Mutations in a nanobody directed at a lamprey galectin

The target was a galectin from lampreys (Petromyzontidae), possibly a single domain of the protein. The site spanned several strands and adjoining loops, with acidic side chains and accessible backbone groups.

Target sequence: MGSLEVPYELPVADGVNFGWCLTVRGAILDNPTGFTLNLRTADGNIALHLNPRFQDGDAGRVVVLNSLLGDSWGSEERPGEFPFAAGEPFEVRLRCCEDVFRVEVNDVIPLCDFRHRAEASSITSVHISGDVSLSAVETS

Starting nanobody (VHH) sequence: QVQLVESGGALVQPGGSLRLSCAASGFTDPIEFMRWYRQAPGKEREWVAGMYADVGTTSYEDSVKGRFTISRDDARNTVYLQMNSLKPEDTAVYYCNVRSGEVYWGQGTQVTVSS

A model of the two together, with the target as the first chain:
């Protein structure tokens, strides 16, 4: 069972378009604080920031989504479900739809839809960091 | 106190080359991204090139791809922009920009491409 080095970066040639799908498989480490999956743009910003947090102060376990555009964080979105567990395998799937990225975890009910805040074609790489091990990062 | 100081701007003929430098000092937080912007008279400031500090991945605005190269000298804490095959439309004030928690700008250096 191979493991990808974390932090991991996967370049995305020619941007992201309708129909693009990202699949990330791995496992949450023991005693995690969280992990981050970013769809990075050429100018150093982030079109989609996905950040499961195992400890977010008094809020406890929360998945946070946001963007960093024009060097400013946008409004946080917090979908409510937390489908990750310490020491357990996971699969995150991001599907580029016309108006949203559809976020699914473990082939279960979709976690959320994240409305596009930047042109998807401006995305140049996928960057994953934090308290995970990774077995696959694939695009189609 | 964070300081970014650009240098290397000059008057150059079309087709010429120029290397800009940006000396960085005073950062206490990790540098996330290093960028060059430019602003021609009467125009909006536009992004030109960038480099992720963690992995060294570089990116460029379409109009400069293949002509400009961003690079970094960690030992001198300096960011460079090598500009080749310069054109009159490259005439602008060039600004160094760094994100390290906050965003910091240099004062700019003038590049003029003229026959």
């Amino acid at each position: 069972m191979g493991s990808l080095e974390v932090p991991y970066e996967l370049p995305v040639a020619d941007g992201v378009n309708f129909g693009w799908c990202l699949t990330v498989r791995g496992a949450i480490l023991d005693n995690p604080t969280g992990f981050t999956l970013n769809l990075r743009t050429a100018d150093g910003n982030i079109a989609l920031h996905l950040n499961p947090r195992f400890q977010d102060g008094d809020a406890g376990r929360v998945v946070v989504l946001n963007s960093l555009l024009g060097d400013s964080w946008g409004s946080e979105e917090r979908p409510g479900e937390f489908p990750f567990a310490a020491g357990e395998p996971f699969e995150v799937r991001l599907r580029c739809c016309e108006d949203v990225f559809r976020v699914e975890v473990n082939d279960v009910i979709p976690l959320c839809d994240f409305r596009h805040r930047a042109e998807a074609s401006s995305i140049t790489s996928v960057h994953i960091s934090g308290d995970v091990s990774l077995s696959a990062v694939e695009t189609s | 106190q964070v300081q970014l100081v650009e240098s290397g701007g000059a008057l150059v003929q079309p087709g010429g080359s120029l290397r800009l430098s940006c000396a960085a000092s005073g950062f206490t937080d990790p540098i996330e991204f290093m960028r060059w912007y430019r602003q021609a008279p009467g125009k909006e400031r536009e992004w030109v090139a960038g480099m992720y500090a963690d992995v060294g991945t570089t990116s460029y605005e379409d109009s400069v791809k293949g002509r400009f190269t961003i690079s970094r000298d960690d030992a001198r804490n300096t960011v460079y922009l090598q500009m080749n095959s310069l054109k009159p439309e490259d005439t602008a004030v060039y600004y160094c920009n760094v994100r390290s928690g906050e965003v910091y700008w240099g004062q700019g250096t003038q590049v003029t491409v003229s026959s």

All structures and binding outcomes described here came from computation, not from experiment. Residues are numbered sequentially along each chain, not by an antibody scheme.

In the starting model, binder Arg35 and Arg99 formed salt bridges with target Asp71, and the binder's framework Trp47 rested on target Ala42 and Asp43. CDR2 lay near target Glu9, Arg40 and His127. Each variant was compared with the parent sequence, meaning the best design up to that point.

1. The result for T57D with R99Q was, in short, much weaker predicted binding. In CDR3, Arg99 had bridged to target Asp71, hydrogen-bonded to the Gly44 backbone and leaned on Leu68. The variant could not be placed reliably, perhaps because glutamine cannot form that salt bridge and the new aspartate would lie near target Glu9.

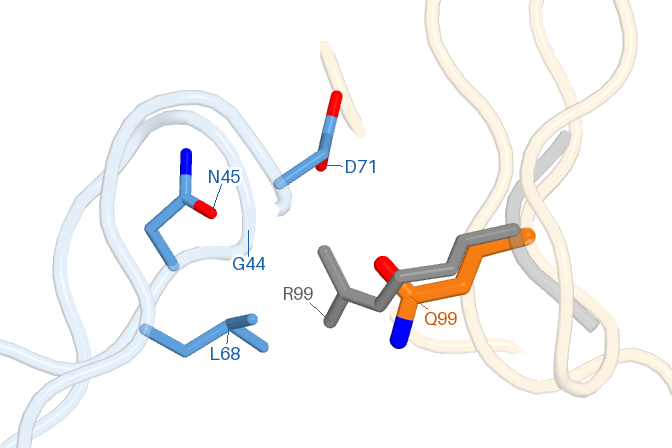
R99Q overlaid on the parent pose, with the old side chain gray, the new one orange and target Gly44, Asn45, Leu68 and Asp71 blue. These views use one predicted model apiece and draw its polar contacts as dashes; the text counts only contacts that most of the models share.

2. For F33K with Y52W, the predicted consequence for complex formation was a large loss. Binder Phe33 had covered target Asp43 and Gly44, while binder Tyr52 had touched Arg40 and Gly44 and hydrogen-bonded to the Thr41 backbone. No dependable pose emerged; the added charge or the larger ring may have fitted poorly.

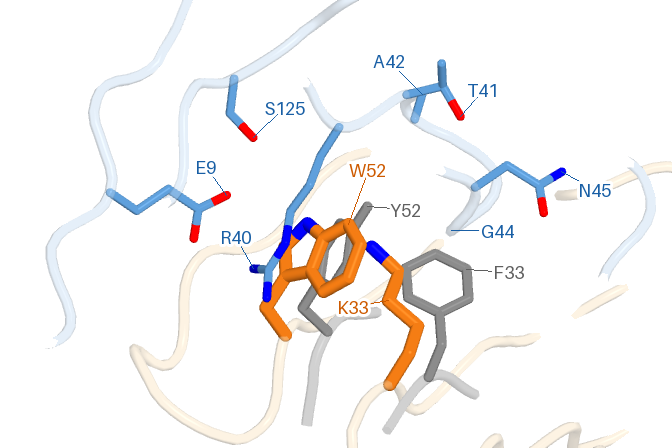
Y52W and F33K beside target Arg40, Thr41, Ala42 and Gly44.

3. The V55T and T57S form of the binder was predicted to grip about as tightly as the parent sequence. Both CDR2 positions went from grazing target Glu9 to hydrogen-bonding with it, and binder Asp54 no longer sat close to that like charge. The cost of desolvating polar groups may have offset these changes. The variant was not retained.

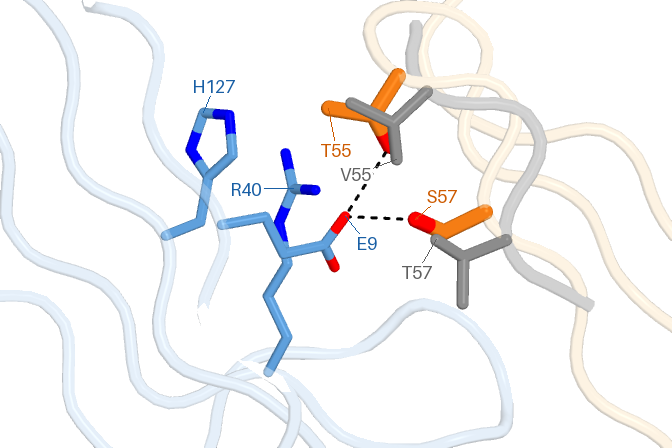
V55T and T57S with target Glu9, Arg40 and His127.

4. In the model, binding after F33M moved neither up nor down. Methionine in CDR1 kept the contact with target Gly44 but lost Asp43, while binder Thr57 settled against target Glu9. An aromatic ring thus seemed dispensable here, although the parent sequence stayed unchanged.

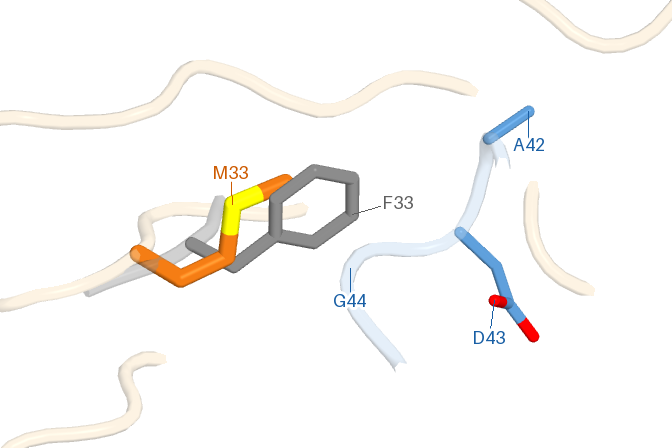
F33M with target Ala42, Asp43 and Gly44.

5. Applied to the parent sequence, T57S with G101R favored predicted binding, and both were carried forward. Binder Ser57 hydrogen-bonded to target Glu9, which threonine had only brushed; position 101 made no steady contact before or after. Binder Val55 gained target Pro7, binder Asp54 was no longer near Glu9, and binder Tyr52 lost target Thr41 and Gly44. Because the serine bond had also appeared in variant 3, the contacts did not fully explain the gain.

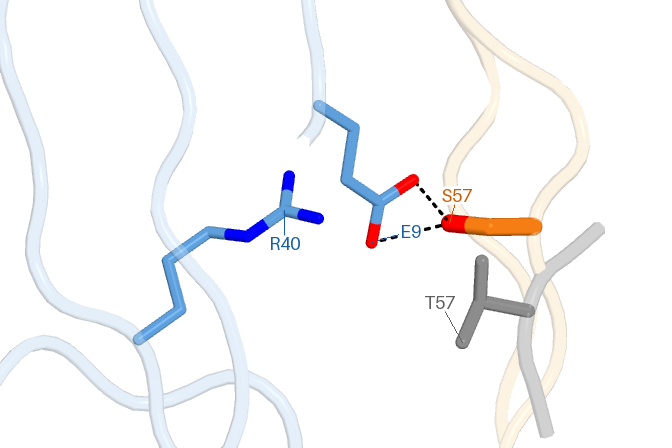
T57S with target Glu9 and Arg40.

6. In brief, Y52V with D54N gave much poorer predicted binding. Binder Tyr52 had rested on target Arg40, which valine scarcely reached. Binder Asn54 kept the aspartate's contact with target Pro7 and hydrogen bond to His127. The lost charge or the branched valine could have been responsible, but the contacts did not settle which.

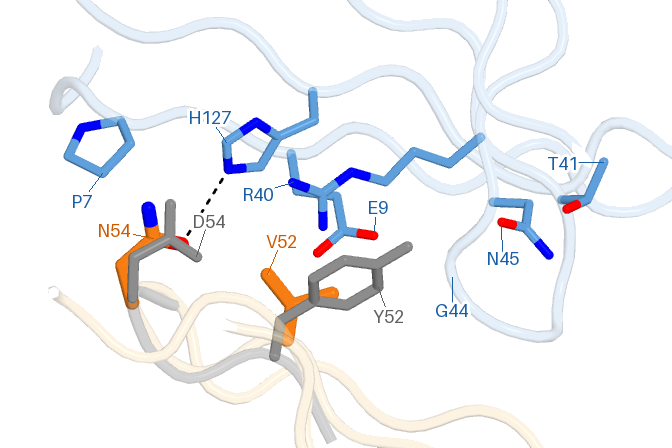
Y52V and D54N with target Pro7, Glu9, Arg40 and His127.

7. The computed effect of Y52G on complex formation was a gain, and the mutation was kept. Glycine gave up nearly all of the tyrosine's contact with target Arg40, but binder Phe33 now met Arg40 and binder Val55 met target Glu9. Removing the side chain entirely may have let CDR2 and its neighbors settle in a way that valine did not allow.

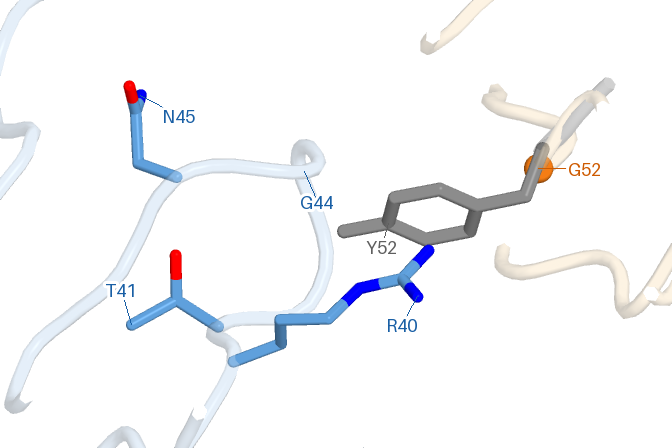
Y52G with target Arg40, Thr41, Gly44 and Asn45.

8. The binder carrying F33D and R35K was expected to hold the target far less tightly. Its Phe33 had lain against target Arg40, Asp43 and Gly44, and its Arg35 had bonded to both the Asp43 backbone and Asp71. The new pose was uncertain. Aspartate may have been repelled by target Asp43, and lysine is less able to span two partners.

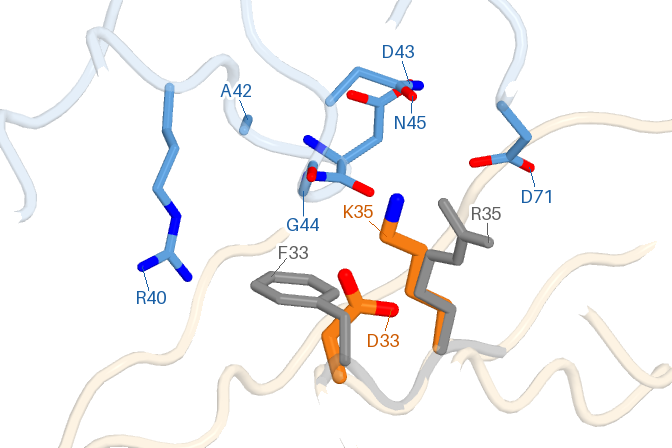
F33D and R35K overlaid on the parent pose, with target Arg40, Asp43, Gly44 and Asp71.

9. After R35H with S57R, modelled binding fell steeply, leaving no trustworthy pose. Histidine, shorter than arginine and mostly neutral, probably could not maintain the salt bridge to target Asp71. Binder Ser57 had hydrogen-bonded to target Glu9; arginine would complement that charge but might be crowded or repelled by target Arg40.

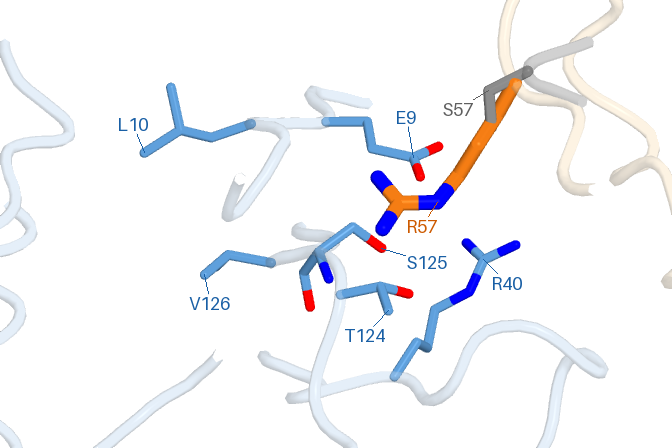
S57R overlaid on the parent pose, with target Glu9, Leu10, Arg40 and Ser125.

10. Introduced alone, D54L strongly disfavored predicted binding. Binder Asp54 had touched target Pro7 and hydrogen-bonded to His127, and with leucine no convincing complex formed. Leucine's side chain cannot make that bond, suggesting that this position needed a polar group.

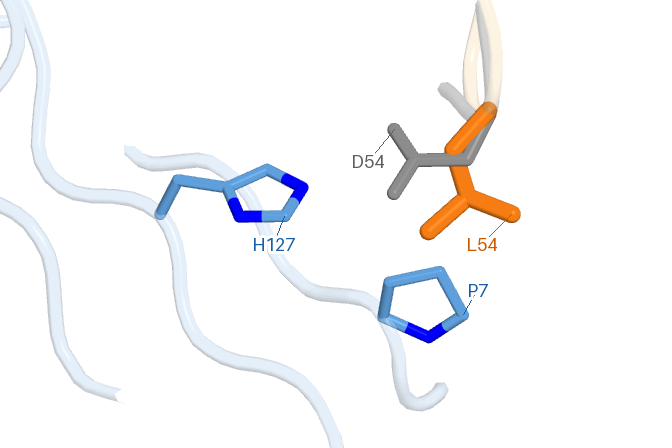
D54L overlaid on the parent pose, with target Pro7 and His127.

11. The prediction for V55I with S59I was much worse binding. Binder Val55 had sat against target Pro7 and Glu9, and binder Ser59 had hydrogen-bonded to the target Ala42 backbone. The pose became unreliable, plausibly through loss of the hydroxyl or added bulk at either position.

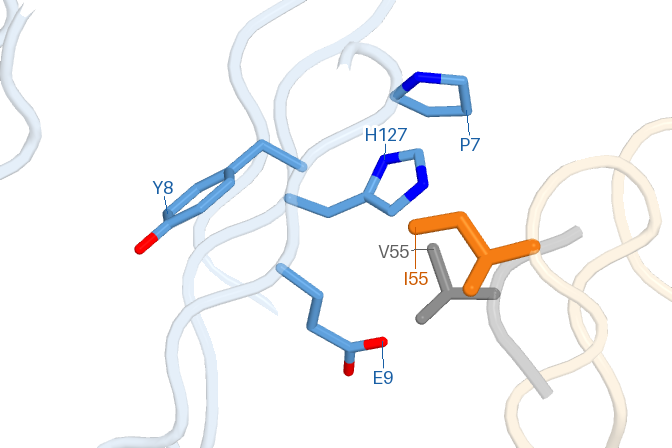
V55I with target Pro7, Tyr8, Glu9 and His127.

12. For S57G with V103L, the computed consequence was a large loss of binding, with no well-defined pose. Glycine removed the hydroxyl that had suited target Glu9, while leucine enlarged a CDR3 side chain that had rested on target Asp71. Either could have disturbed the interface.

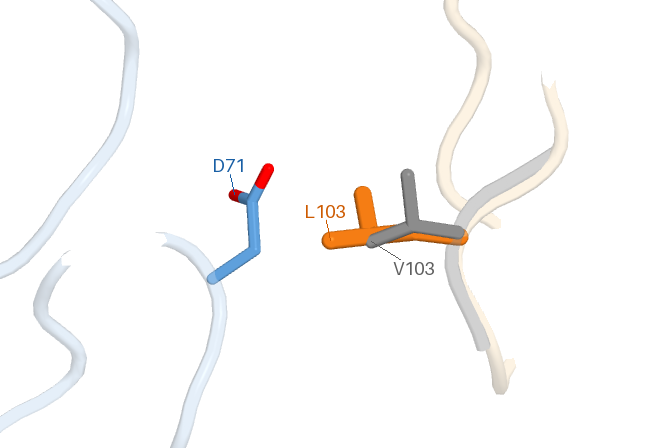
V103L overlaid on the parent pose, with target Asp71.

13. The F33M and V55T form was predicted to grip more tightly and became the parent sequence. Binder Thr55 kept valine's packing against target Pro7 and Glu9 and added a hydrogen bond to Glu9, as its similar shape and hydroxyl allow. Binder Met33 retained target Gly44 but not Arg40 or Asp43. Both mutations had appeared in neutral variants, so the gain may have depended on their pairing or on the changed background.

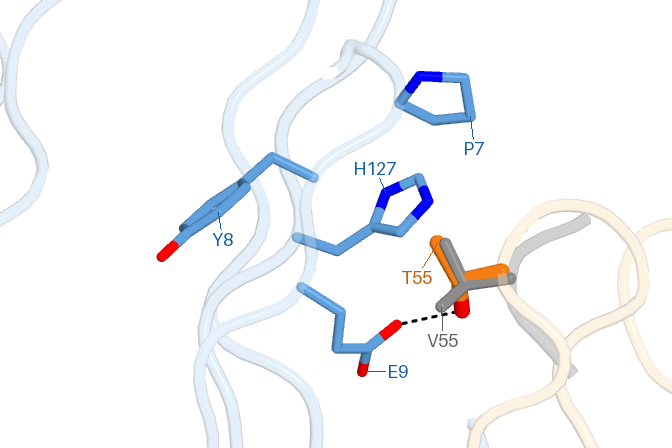
V55T with target Pro7, Tyr8, Glu9 and His127.

14. According to the model, binding after D54N with S59H dropped sharply, and the binder could not be positioned with confidence. Its Asp54 had engaged target Pro7 and His127, and its Ser59 had bonded to the target Ala42 backbone, where histidine may be too large. Both variants containing D54N had fared badly, but neither isolated it.

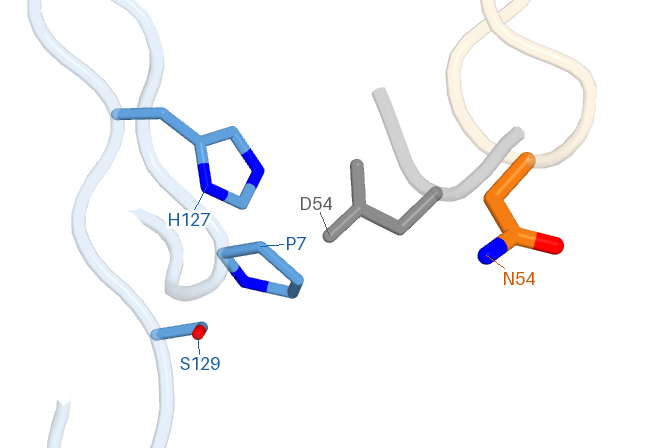
D54N with target Pro7, His127 and Ser129.

15. Applied to the parent sequence, G52Y with R99H heavily disfavored predicted binding and left the pose unresolved. Tyrosine restored bulk near target Arg40 whose removal had helped. Histidine was unlikely to reproduce the reach of binder Arg99 across target Gly44, Leu68 and Asp71, so both may have contributed.

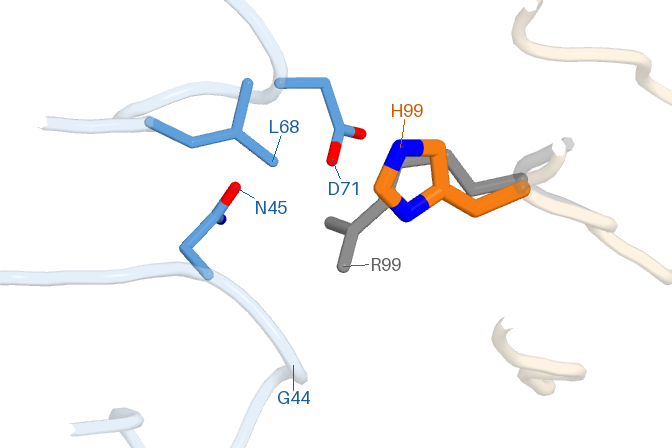
R99H overlaid on the parent pose, with target Gly44, Leu68 and Asp71.

16. Put briefly, S57D with R99W gave far weaker computed binding, without a credible pose. Aspartate replaced a hydrogen-bond partner of target Glu9 with a like charge. Tryptophan might still have covered target Leu68, but could not replace the arginine's salt bridge to Asp71.

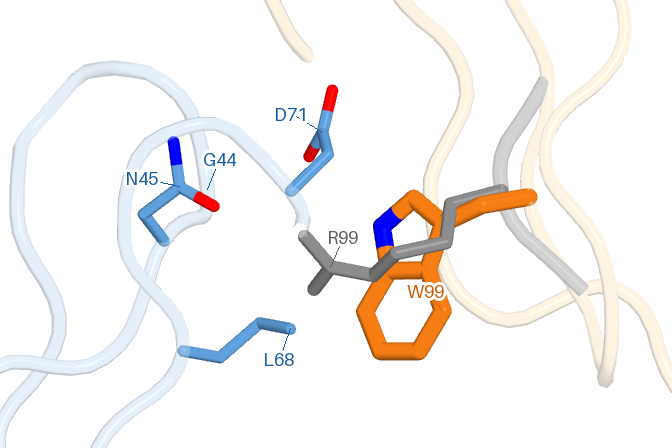
R99W overlaid on the parent pose, with target Gly44, Leu68 and Asp71.

17. The predicted effect of R35H with S59I on complex formation was a large loss. The replaced side chains had hydrogen-bonded to the target backbone at Asp43 and Ala42, respectively, and the arginine had also paired with Asp71. No reliable arrangement was found, consistent with a weakened hold on these loops.

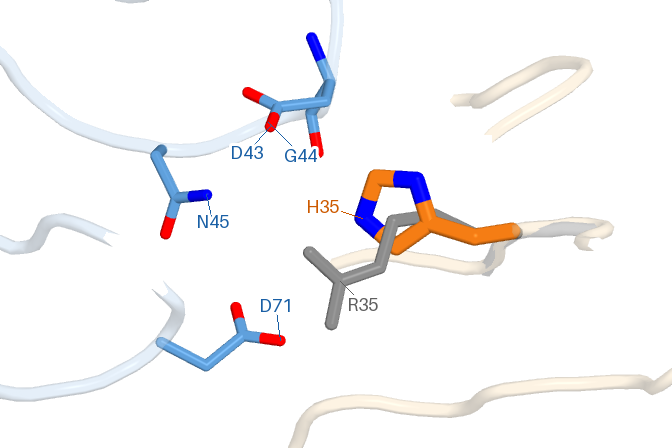
R35H overlaid on the parent pose, with target Asp43, Gly44, Asn45 and Asp71.

18. The R35N and V103H form was expected to grip much less tightly, and its placement was uncertain. Both original side chains had contacted target Asp71. Asparagine lacks arginine's charge and length, and histidine may have crowded the space that valine had filled.

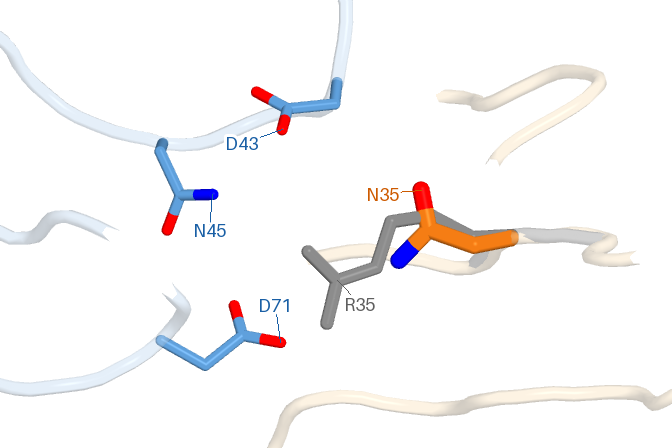
R35N overlaid on the parent pose, with target Asp43, Asn45 and Asp71.

The best design overall was variant 13, carrying F33M, Y52G, V55T, T57S and G101R. Its predicted binding was far better than that of the starting nanobody, and its interface was modelled with confidence.

Final sequence: QVQLVESGGALVQPGGSLRLSCAASGFTDPIEMMRWYRQAPGKEREWVAGMGADTGSTSYEDSVKGRFTISRDDARNTVYLQMNSLKPEDTAVYYCNVRSREVYWGQGTQVTVSS

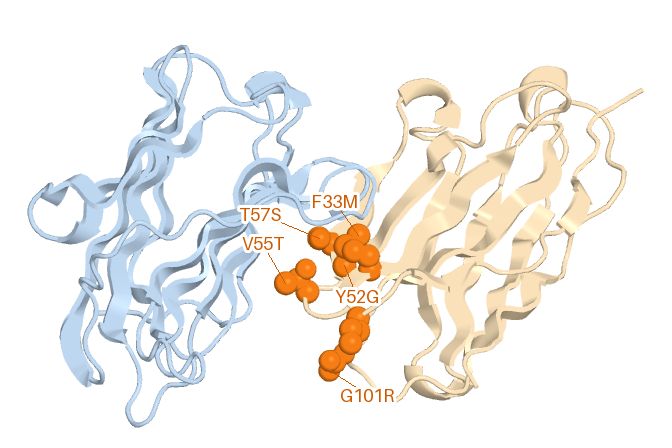
The whole final complex, with the target pale blue, the binder pale orange and side chains that differ from the start as orange spheres.

The predictions favored arginines at binder positions 35 and 99, each pairing with target Asp71 while bonding to the backbone at Asp43 or Gly44. Packing came from binder Trp47 on target Ala42 and Asp43, binder Val103 on target Asp71, and methionine or phenylalanine at position 33 over target Gly44. In CDR2, they favored small side chains: glycine at 52, aspartate at 54 for target His127, threonine at 55 and serine at 57 for target Glu9, and serine at 59 for the target Ala42 backbone.

The predictions argued against replacing either arginine, placing a charge at binder position 33 or 57, enlarging 59 or 103, or putting leucine at 54. Only the last was tested alone, so the other cautions rest on paired mutations.